# Design review: a minibinder against a Natrialbaceae PIN domain protein

The binder covered a patch of helices and connecting loops on the target, a PIN domain-containing protein from Natrialbaceae. On this surface, aliphatic and aromatic side chains lay among many acidic ones and a few basic ones. The binder, a 93-residue minibinder, faced it mainly with its third helix. All structures and binding effects described here were computed, and none was measured.

Target sequence: MVLLDSTFLIDLFDEDDDAIAALETFDWRDASVSLITVTEVRRGLPEEKIEEFDSILREVGVVQYTIDEGHCALQEHKRLTEDKKSVDNLDLMVAATAIVADEPILTREPETYEPTQAQTQSY

Starting binder sequence: RRLRLEDSDLGDAETPREFADRAKAFLDDFEEELGEEFGDNSRVIRLRFRLVKAQLVFEINRFSEENDVSEDEREDFADEIRDAADDILDRIN

Modelled complex:
């Protein structure tokens, strides 16, 4: 099972060859996406493309951001601060979602999550 | 949420030939379903079809591992499934 981040969804929506090939490497029926990521991608789309994007999303599980994810994000923030590192807030929330779900993040940019405890897979 | 794979008869296939035949029938049924749901929205239909194409290739790979299908035979049947899906994709405009 994998958690899809915004880089993967954008690449898939653009029909990127690497993202399409990655679909053959996991069971798409078990893929999930954070509601944080859905919001981030939709915010970057022109209005006429939002409906197209939403129709693709109906095929994946949308994971809610709950108090459990919030607790995880707080602990990650504290750990990073003690190590004098930082991660953008949205990326930290996605990482917390992946950690709570015990799922790797499928991403074009694994370096984004490298300071966190989240596991990543690139494509 | 899931594609129509939950109720598919792919899991009942006993040979790679049978799997490929069932996969190709599923592709035809899925194209019809997408046309009924999305009408003339060719981009959505194309993207949704690419998702199921990829999933079927994943399923033949899993079938092959579970049934000791040779790599050459798996590759041939996977290509057959890809070719059938690509023929359909070429008609979507």
């Amino acid at each position: 099972m994998v958690l899809l981040d915004s880089t993967f969804l954008i690449d898939l929506f653009d029909e990127d060859d690497d993202a399409i090939a990655a679909l053959e490497t996991f069971d798409w029926r078990d893929a999930s996406v954070s509601l944080i990521t859905v919001t981030e991608v939709r915010r970057g789309l022109p209005e006429e493309k939002i409906e197209e994007f939403d129709s693709i999303l109906r095929e994946v599980g949308v994971v809610q951001y709950t108090i459990d994810e919030g607790h995880c994000a707080l602990q990650e923030h504290k750990r990073l601060t003690e190590d004098k590192k930082s991660v953008d807030n949205l990326d930290l929330m996605v990482a917390a979602t992946a950690i709570v779900a015990d799922e790797p993040i499928l991403t074009r940019e694994p370096e984004t999550y490298e300071p966190t405890q989240a596991q990543t897979q690139s494509y | 949420r899931r594609l129509r794979l939950e109720d598919s008869d792919l899991g009942d296939a006993e040979t790679p030939r049978e799997f490929a035949d069932r996969a190709k029938a599923f592709l035809d049924d899925f194209e019809e379903e997408l046309g009924e749901e999305f009408g003339d929205n060719s981009r959505v239909i194309r993207l949704r079809f690419r998702l199921v194409k990829a999933q079927l290739v994943f399923e033949i790979n899993r079938f092959s591992e579970e049934n000791d299908v040779s790599e050459d035979e798996r590759e041939d049947f996977a290509d057959e499934i890809r070719d059938a899906a690509d023929d359909i994709l070429d008609r979507i405009n």

Each candidate was made from the working design, meaning the best design up to that point, and was compared with it.

## 1. L51G+V57L

On the binder's third helix, Leu51 rested against target Leu23 and Trp28, and Val57 against target Glu24. Predicted affinity after L51G+V57L was reduced, and the starting design stayed in place.

The candidate could not be placed reliably on the target. Glycine probably left a hollow where leucine had covered hydrophobic surface, and may have loosened the helix, although a cost from V57L could not be excluded.

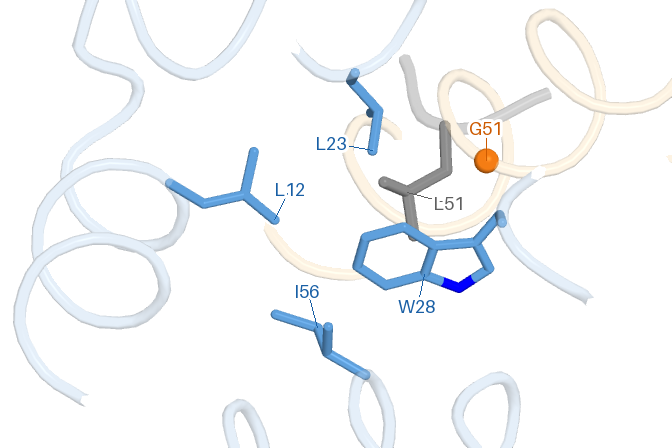
L51G is shown with target Leu12, Leu23, Trp28 and Ile56, with the old side chain in gray, the new residue in orange and the target's residues in blue. Only one of the repeated predictions is pictured each time, with dashes for its possible hydrogen bonds; the discussion ignores those that don't recur across predictions.

## 2. F38Y

Binder Phe38, in the second helix, lay against target Ser55. After F38Y, the binder was predicted to bind about as before, and the change was not kept.

The tyrosine only grazed target Ser55 and Arg58. Binder Arg48 shifted from target Ile56 to Ser55, and binder Phe58 gained contact with target Glu24. The added hydroxyl apparently found no useful partner at this edge of the interface.

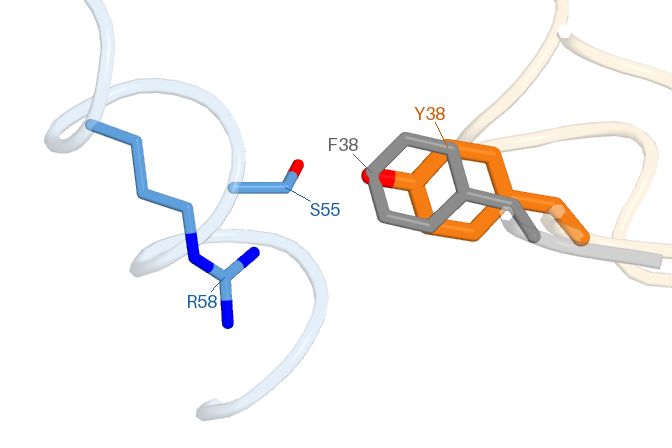
F38Y is shown beside target Ser55 and Arg58.

## 3. R48V

Arg48, in the binder's third helix, touched target Ile56 and formed a salt bridge with target Glu59, but also sat near the positive charge of target Arg58. Under R48V, computed affinity held roughly steady, so the arginine remained.

Valine scarcely reached Ile56 and Glu59, while binder Glu6 gained a salt bridge with target Arg29. Relief from charge repulsion may have offset the lost attraction.

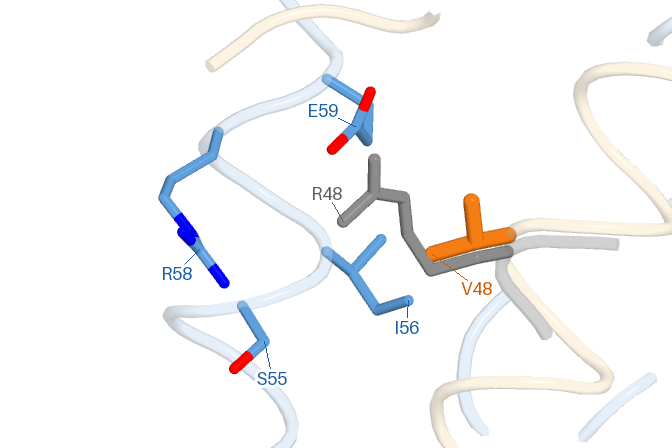
R48V is shown with target Ser55, Ile56, Arg58 and Glu59.

## 4. V44A

Binder Val44, early in the third helix, leaned on target Glu52. With V44A made, modelled recognition of the target continued essentially unaltered, and the working design kept its valine.

Alanine still reached Glu52, suggesting that valine's extra methyl groups added little. Among several nearby adjustments, binder Arg43 gained a salt bridge with target Glu15.

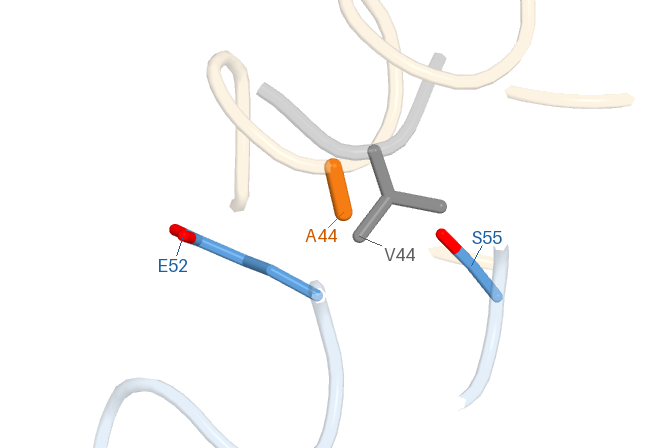
V44A is shown next to target Glu52 and Ser55.

## 5. L47E

Leu47, in the binder's third helix, sat against target Phe13, Glu15 and Ile56. The L47E variant's predicted grip was looser than before, and the change was dropped.

No dependable bound arrangement emerged. A carboxylate here would probably have to shed water between two hydrophobic side chains while also facing the negative charge of Glu15.

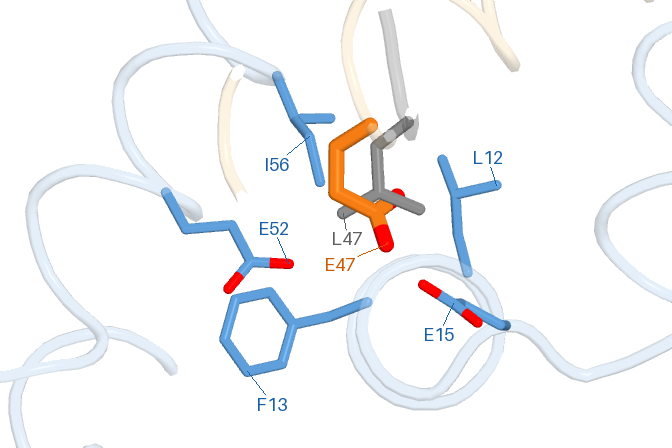
L47E is shown among target Leu12, Phe13, Glu15, Glu52 and Ile56.

## 6. R50Y+Q55R

Midway along the third helix, binder Arg50 formed a salt bridge with target Glu15 and touched target Ile20, while binder Gln55 hydrogen-bonded to target Asp27. Predicted affinity after R50Y+Q55R was improved, and this candidate became the working design.

Tyr50 hydrogen-bonded to Glu15 and lay against both Glu15 and Ile20. Arg55 gave up the Asp27 bond and settled against target Arg29 despite their like charges. A ring that covered surface while keeping a polar partner was one plausible benefit, and arginine could have suited the generally acidic surroundings, but neither change was tested alone.

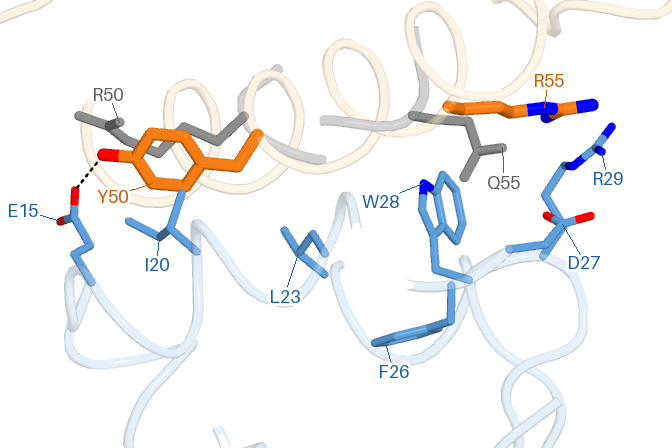
R50Y+Q55R is shown with target Glu15, Ile20, Asp27, Arg29 and their neighbors.

## 7. A54G

The methyl group of binder Ala54, in the third helix, pressed on target Leu23 and Glu24. After A54G, the binder was expected to bind tighter, and the change was carried forward.

Glycine only brushed those residues, but binder Leu51 now reached target Ile56, binder Phe58 reached target Glu24, and binder Arg43 formed a salt bridge with target Glu15. Removing the methyl may have let the helix seat more closely, outweighing glycine's usual cost to helix stability.

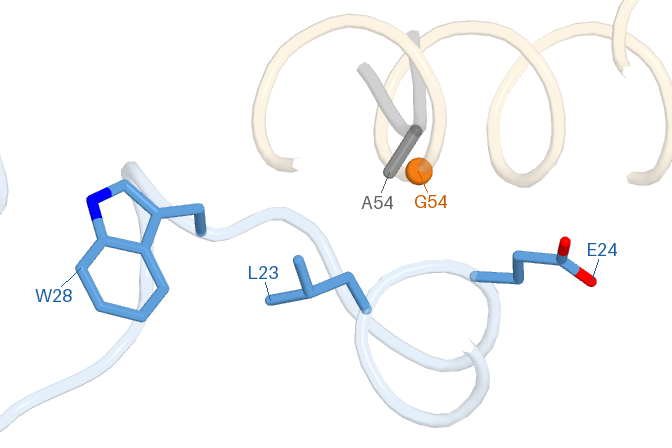
A54G is shown opposite target Leu23, Glu24 and Trp28.

## 8. R2H+F58K

Binder Arg2, in the N-terminal loop, had no lasting target contact, whereas Phe58, in the third helix, lay across target Glu24, Thr25, Phe26 and Asp27. Under R2H+F58K, predicted affinity went down sharply, and both changes were discarded.

The candidate had no well-defined position on the target. Losing the broad aromatic contact was the likelier cause, even with acidic partners available to lysine, though the two changes were not separated.

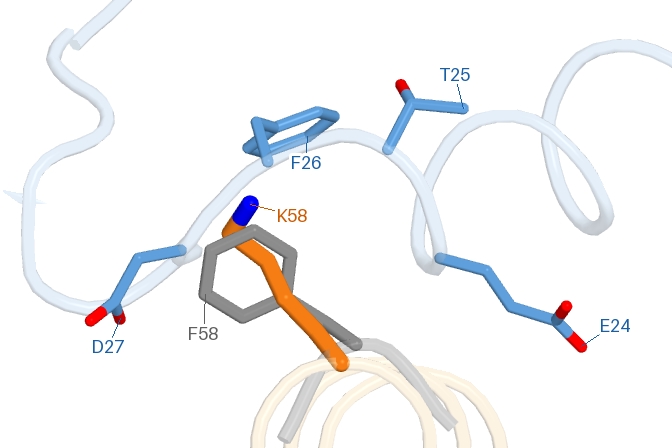
F58K is shown with target Glu24, Thr25, Phe26 and Asp27.

## 9. R48K

In the working design, the only notable interaction of binder Arg48 was now its closeness to the like charge of target Arg58. With R48K made, recognition was predicted to continue much as before, and the change was not adopted.

Lysine hydrogen-bonded to the backbone of target Ser55, touched target Ile56 and formed a salt bridge with target Glu59, while binder Leu51 lost its contact with Ile56. As with valine, different contacts gave a similar result, suggesting a tolerant position.

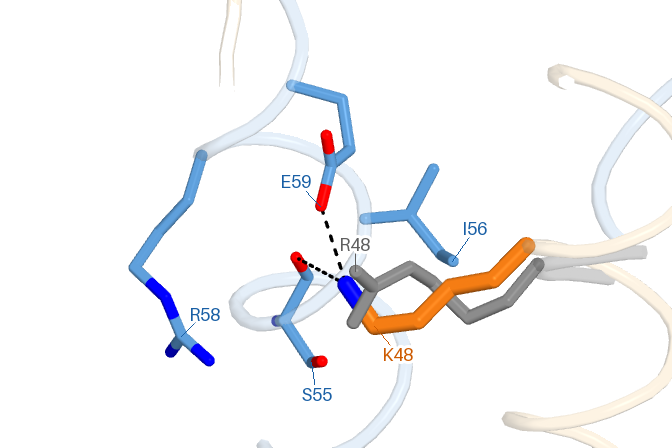
R48K is shown beside target Ser55, Ile56, Arg58 and Glu59.

## 10. L3R

Leu3, in the binder's N-terminal loop, made no persistent contact with the target. The L3R variant's modelled grip was tighter than before, and it became the working design.

Arginine made no persistent contact either, and the salt bridge from binder Glu6 to target Arg29 disappeared, so the contacts did not explain the gain. Long-range attraction to the acidic target was one possibility.

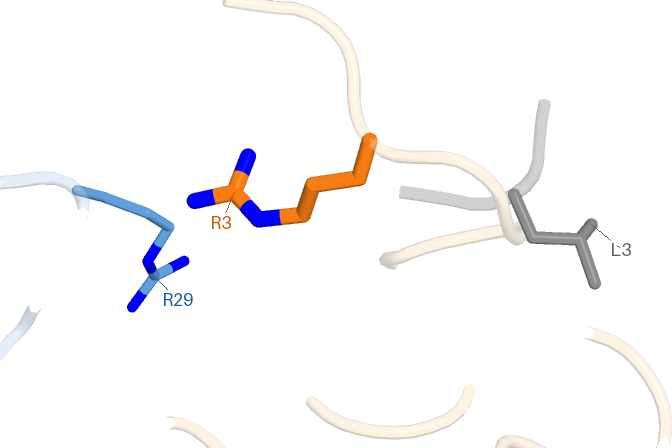
L3R is shown with target Arg29, with the old binder superimposed on the new pose.

## 11. L47W

Binder Leu47 was at this stage nestled against target Phe13 and Ile56. Computed affinity after L47W was reduced, and leucine was retained.

Tryptophan touched more of the target, reaching Leu12, Phe13, Glu15 and Ile56. Binder Arg43, however, stopped lying against Phe13 and leaned on target Glu52, and binder Val44 picked up target Ser55. The bulky ring probably disturbed a fit that suited leucine.

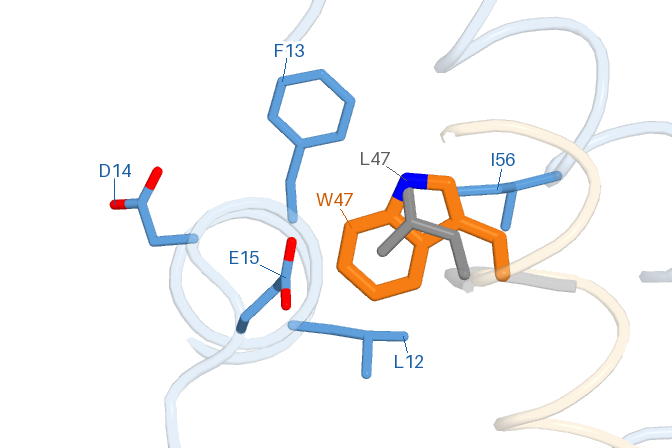
L47W is shown among target Leu12, Phe13, Asp14, Glu15 and Ile56.

## 12. N41K+G54A

Binder Asn41, in the loop before the third helix, grazed target Glu52, and binder Gly54 lightly met target Leu23 and Glu24. After N41K+G54A, the binder was predicted to bind more loosely, and neither change was kept.

Lys41 only skimmed target Glu51. Ala54 pressed on Leu23 and Glu24 again, and binder Leu51 and Arg55 gained contacts with target Trp28. Binder Phe58 lost target Glu24 and Thr25, and binder Arg43 lost its bridge to target Glu15. This partly reversed the effects of A54G and fitted the idea of the methyl as a wedge, although N41K may have contributed.

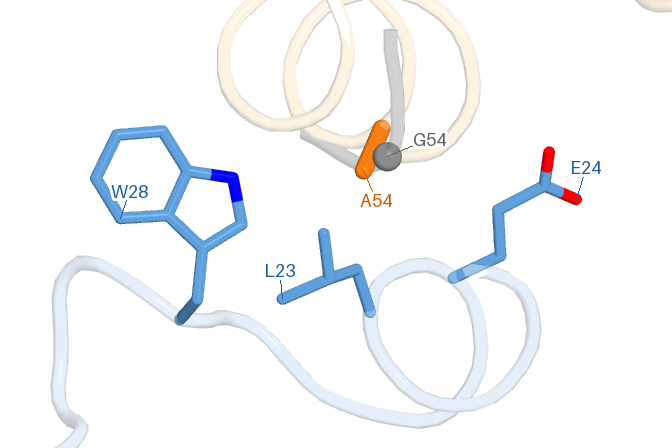
G54A is shown facing target Leu23, Glu24 and Trp28.

## 13. F58Y

The ring of binder Phe58 covered the target from Glu24 to Asp27, where a helix ran into a loop. Under F58Y, predicted affinity held about steady, and phenylalanine stayed.

Tyrosine covered the same residues. The ring seemed to supply what mattered, with the hydroxyl merely tolerated.

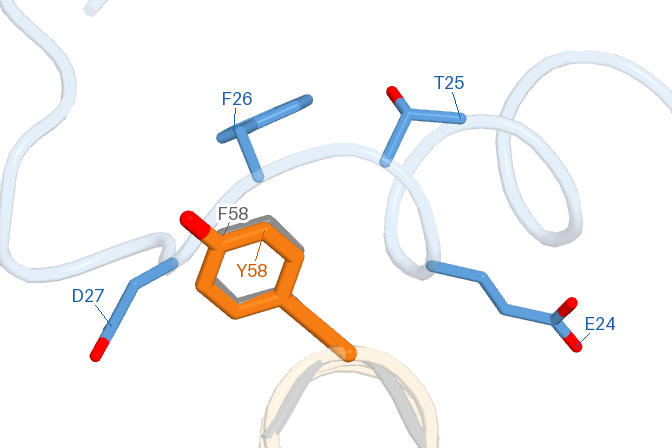
F58Y is shown against target Glu24, Thr25, Phe26 and Asp27.

## 14. N41E+R43Y

Binder Asn41 made only glancing contact with target Glu52. Arg43, early in the binder's third helix, lay against target Phe13, hydrogen-bonded to its backbone and formed salt bridges with target Glu15 and Glu52. With N41E+R43Y made, modelled recognition deteriorated severely, and the candidate was set aside.

No credible complex was obtained. The pair removed a positive charge and added a negative one beside acidic target residues, which plausibly turned attraction into repulsion. Each change's share remained unknown.

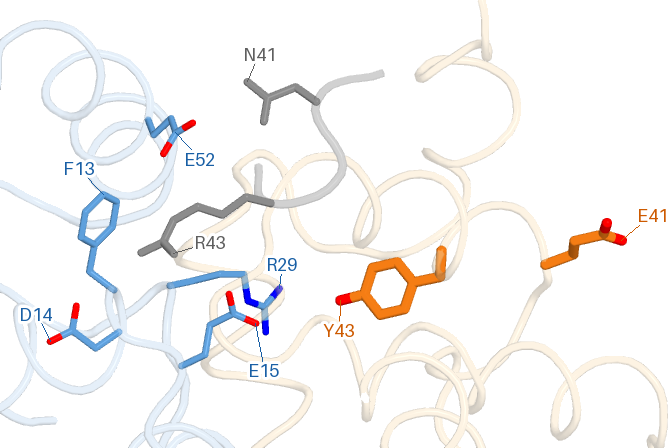
N41E+R43Y is shown overlaid on the earlier design's pose, with target Phe13, Asp14, Glu15, Arg29 and Glu52.

## 15. V57K

Val57, in the binder's third helix, rested on target Glu24. The V57K variant's predicted grip was far looser than before, so valine remained.

Lysine still touched Glu24 but formed no salt bridge with it, and binder Arg82, in the fourth helix, lost its own bridge to that residue. Among other shifts, binder Arg43 lost its bridge to target Glu15, and binder Arg62 came near the like charge of target Arg29. Lysine may have crowded out an existing charge pair without replacing it.

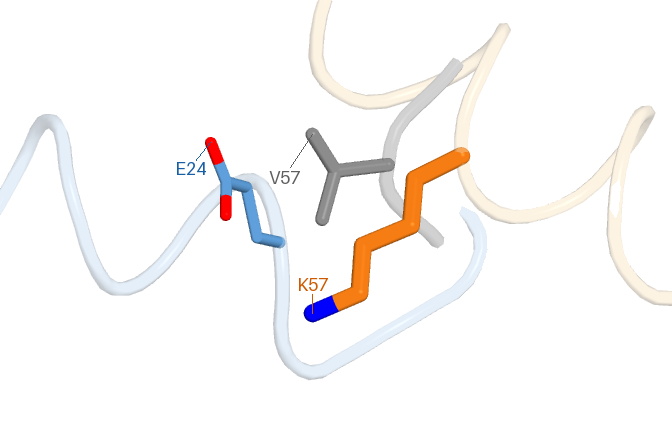
V57K is shown next to target Glu24.

## 16. F58I

Binder Phe58 still spanned target Glu24, Thr25, Phe26 and Asp27. Predicted affinity after F58I was greatly reduced, and the change was rejected.

The candidate found no reliable placement. Since tyrosine had been tolerated, this stretch probably called for the reach and flat face of an aromatic ring, which a shorter, branched hydrophobic side chain lacked.

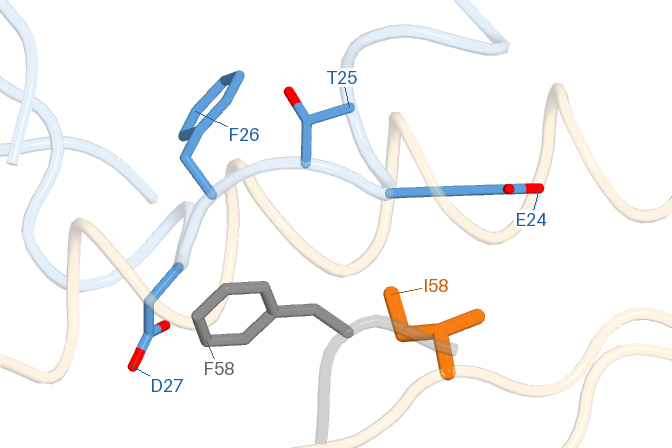
F58I is shown overlaid on the earlier design's pose, with target Glu24, Thr25, Phe26 and Asp27.

## The final design and what the target favored

The best design was candidate 10, carrying L3R+R50Y+A54G+Q55R. It was predicted to bind far better than the starting design, and its interface was modelled with confidence.

Final binder sequence: RRRRLEDSDLGDAETPREFADRAKAFLDDFEEELGEEFGDNSRVIRLRFYLVKGRLVFEINRFSEENDVSEDEREDFADEIRDAADDILDRIN

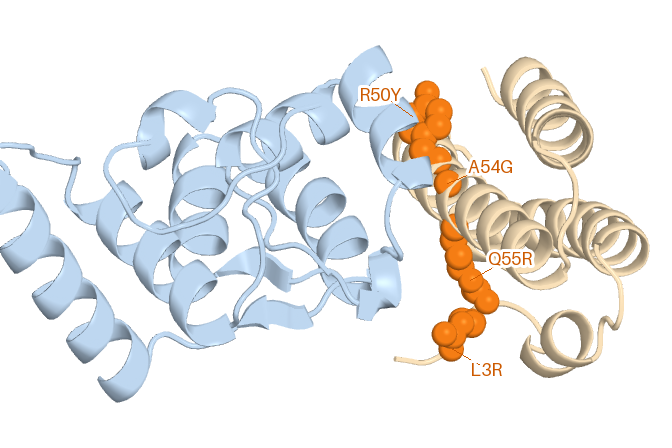
The whole final complex is shown with the target in pale blue, the binder in pale orange and the side chains that differ from the start as orange spheres.

The predictions favored an interface carried by the binder's third helix. Its hydrophobic center was Leu47 against target Phe13 and Ile56, with Leu51 against target Leu23, Trp28 and Ile56. Binder position 58 needed an aromatic ring, phenylalanine or tyrosine, over target Glu24 to Asp27, and position 54 did better with glycine than alanine. Binder Tyr50 and Arg55 were favored as a pair.

Around that center, the favored design matched target acids with binder arginines: Arg43 with Glu15 and Glu52, Arg46 with Glu15, and Arg82 with Glu24, where the compact binder Val57 also rested. Arginine at binder position 3 helped without a steady contact, while positions 38, 44 and 48 tolerated the changes tried.

The predictions argued against an acidic or very bulky side chain at binder position 47, lysine at 57 and a nonaromatic residue at 58. On the weaker evidence of paired changes, they also argued against stripping away the side chain of binder Leu51, or replacing binder Arg43 while adding an acid nearby.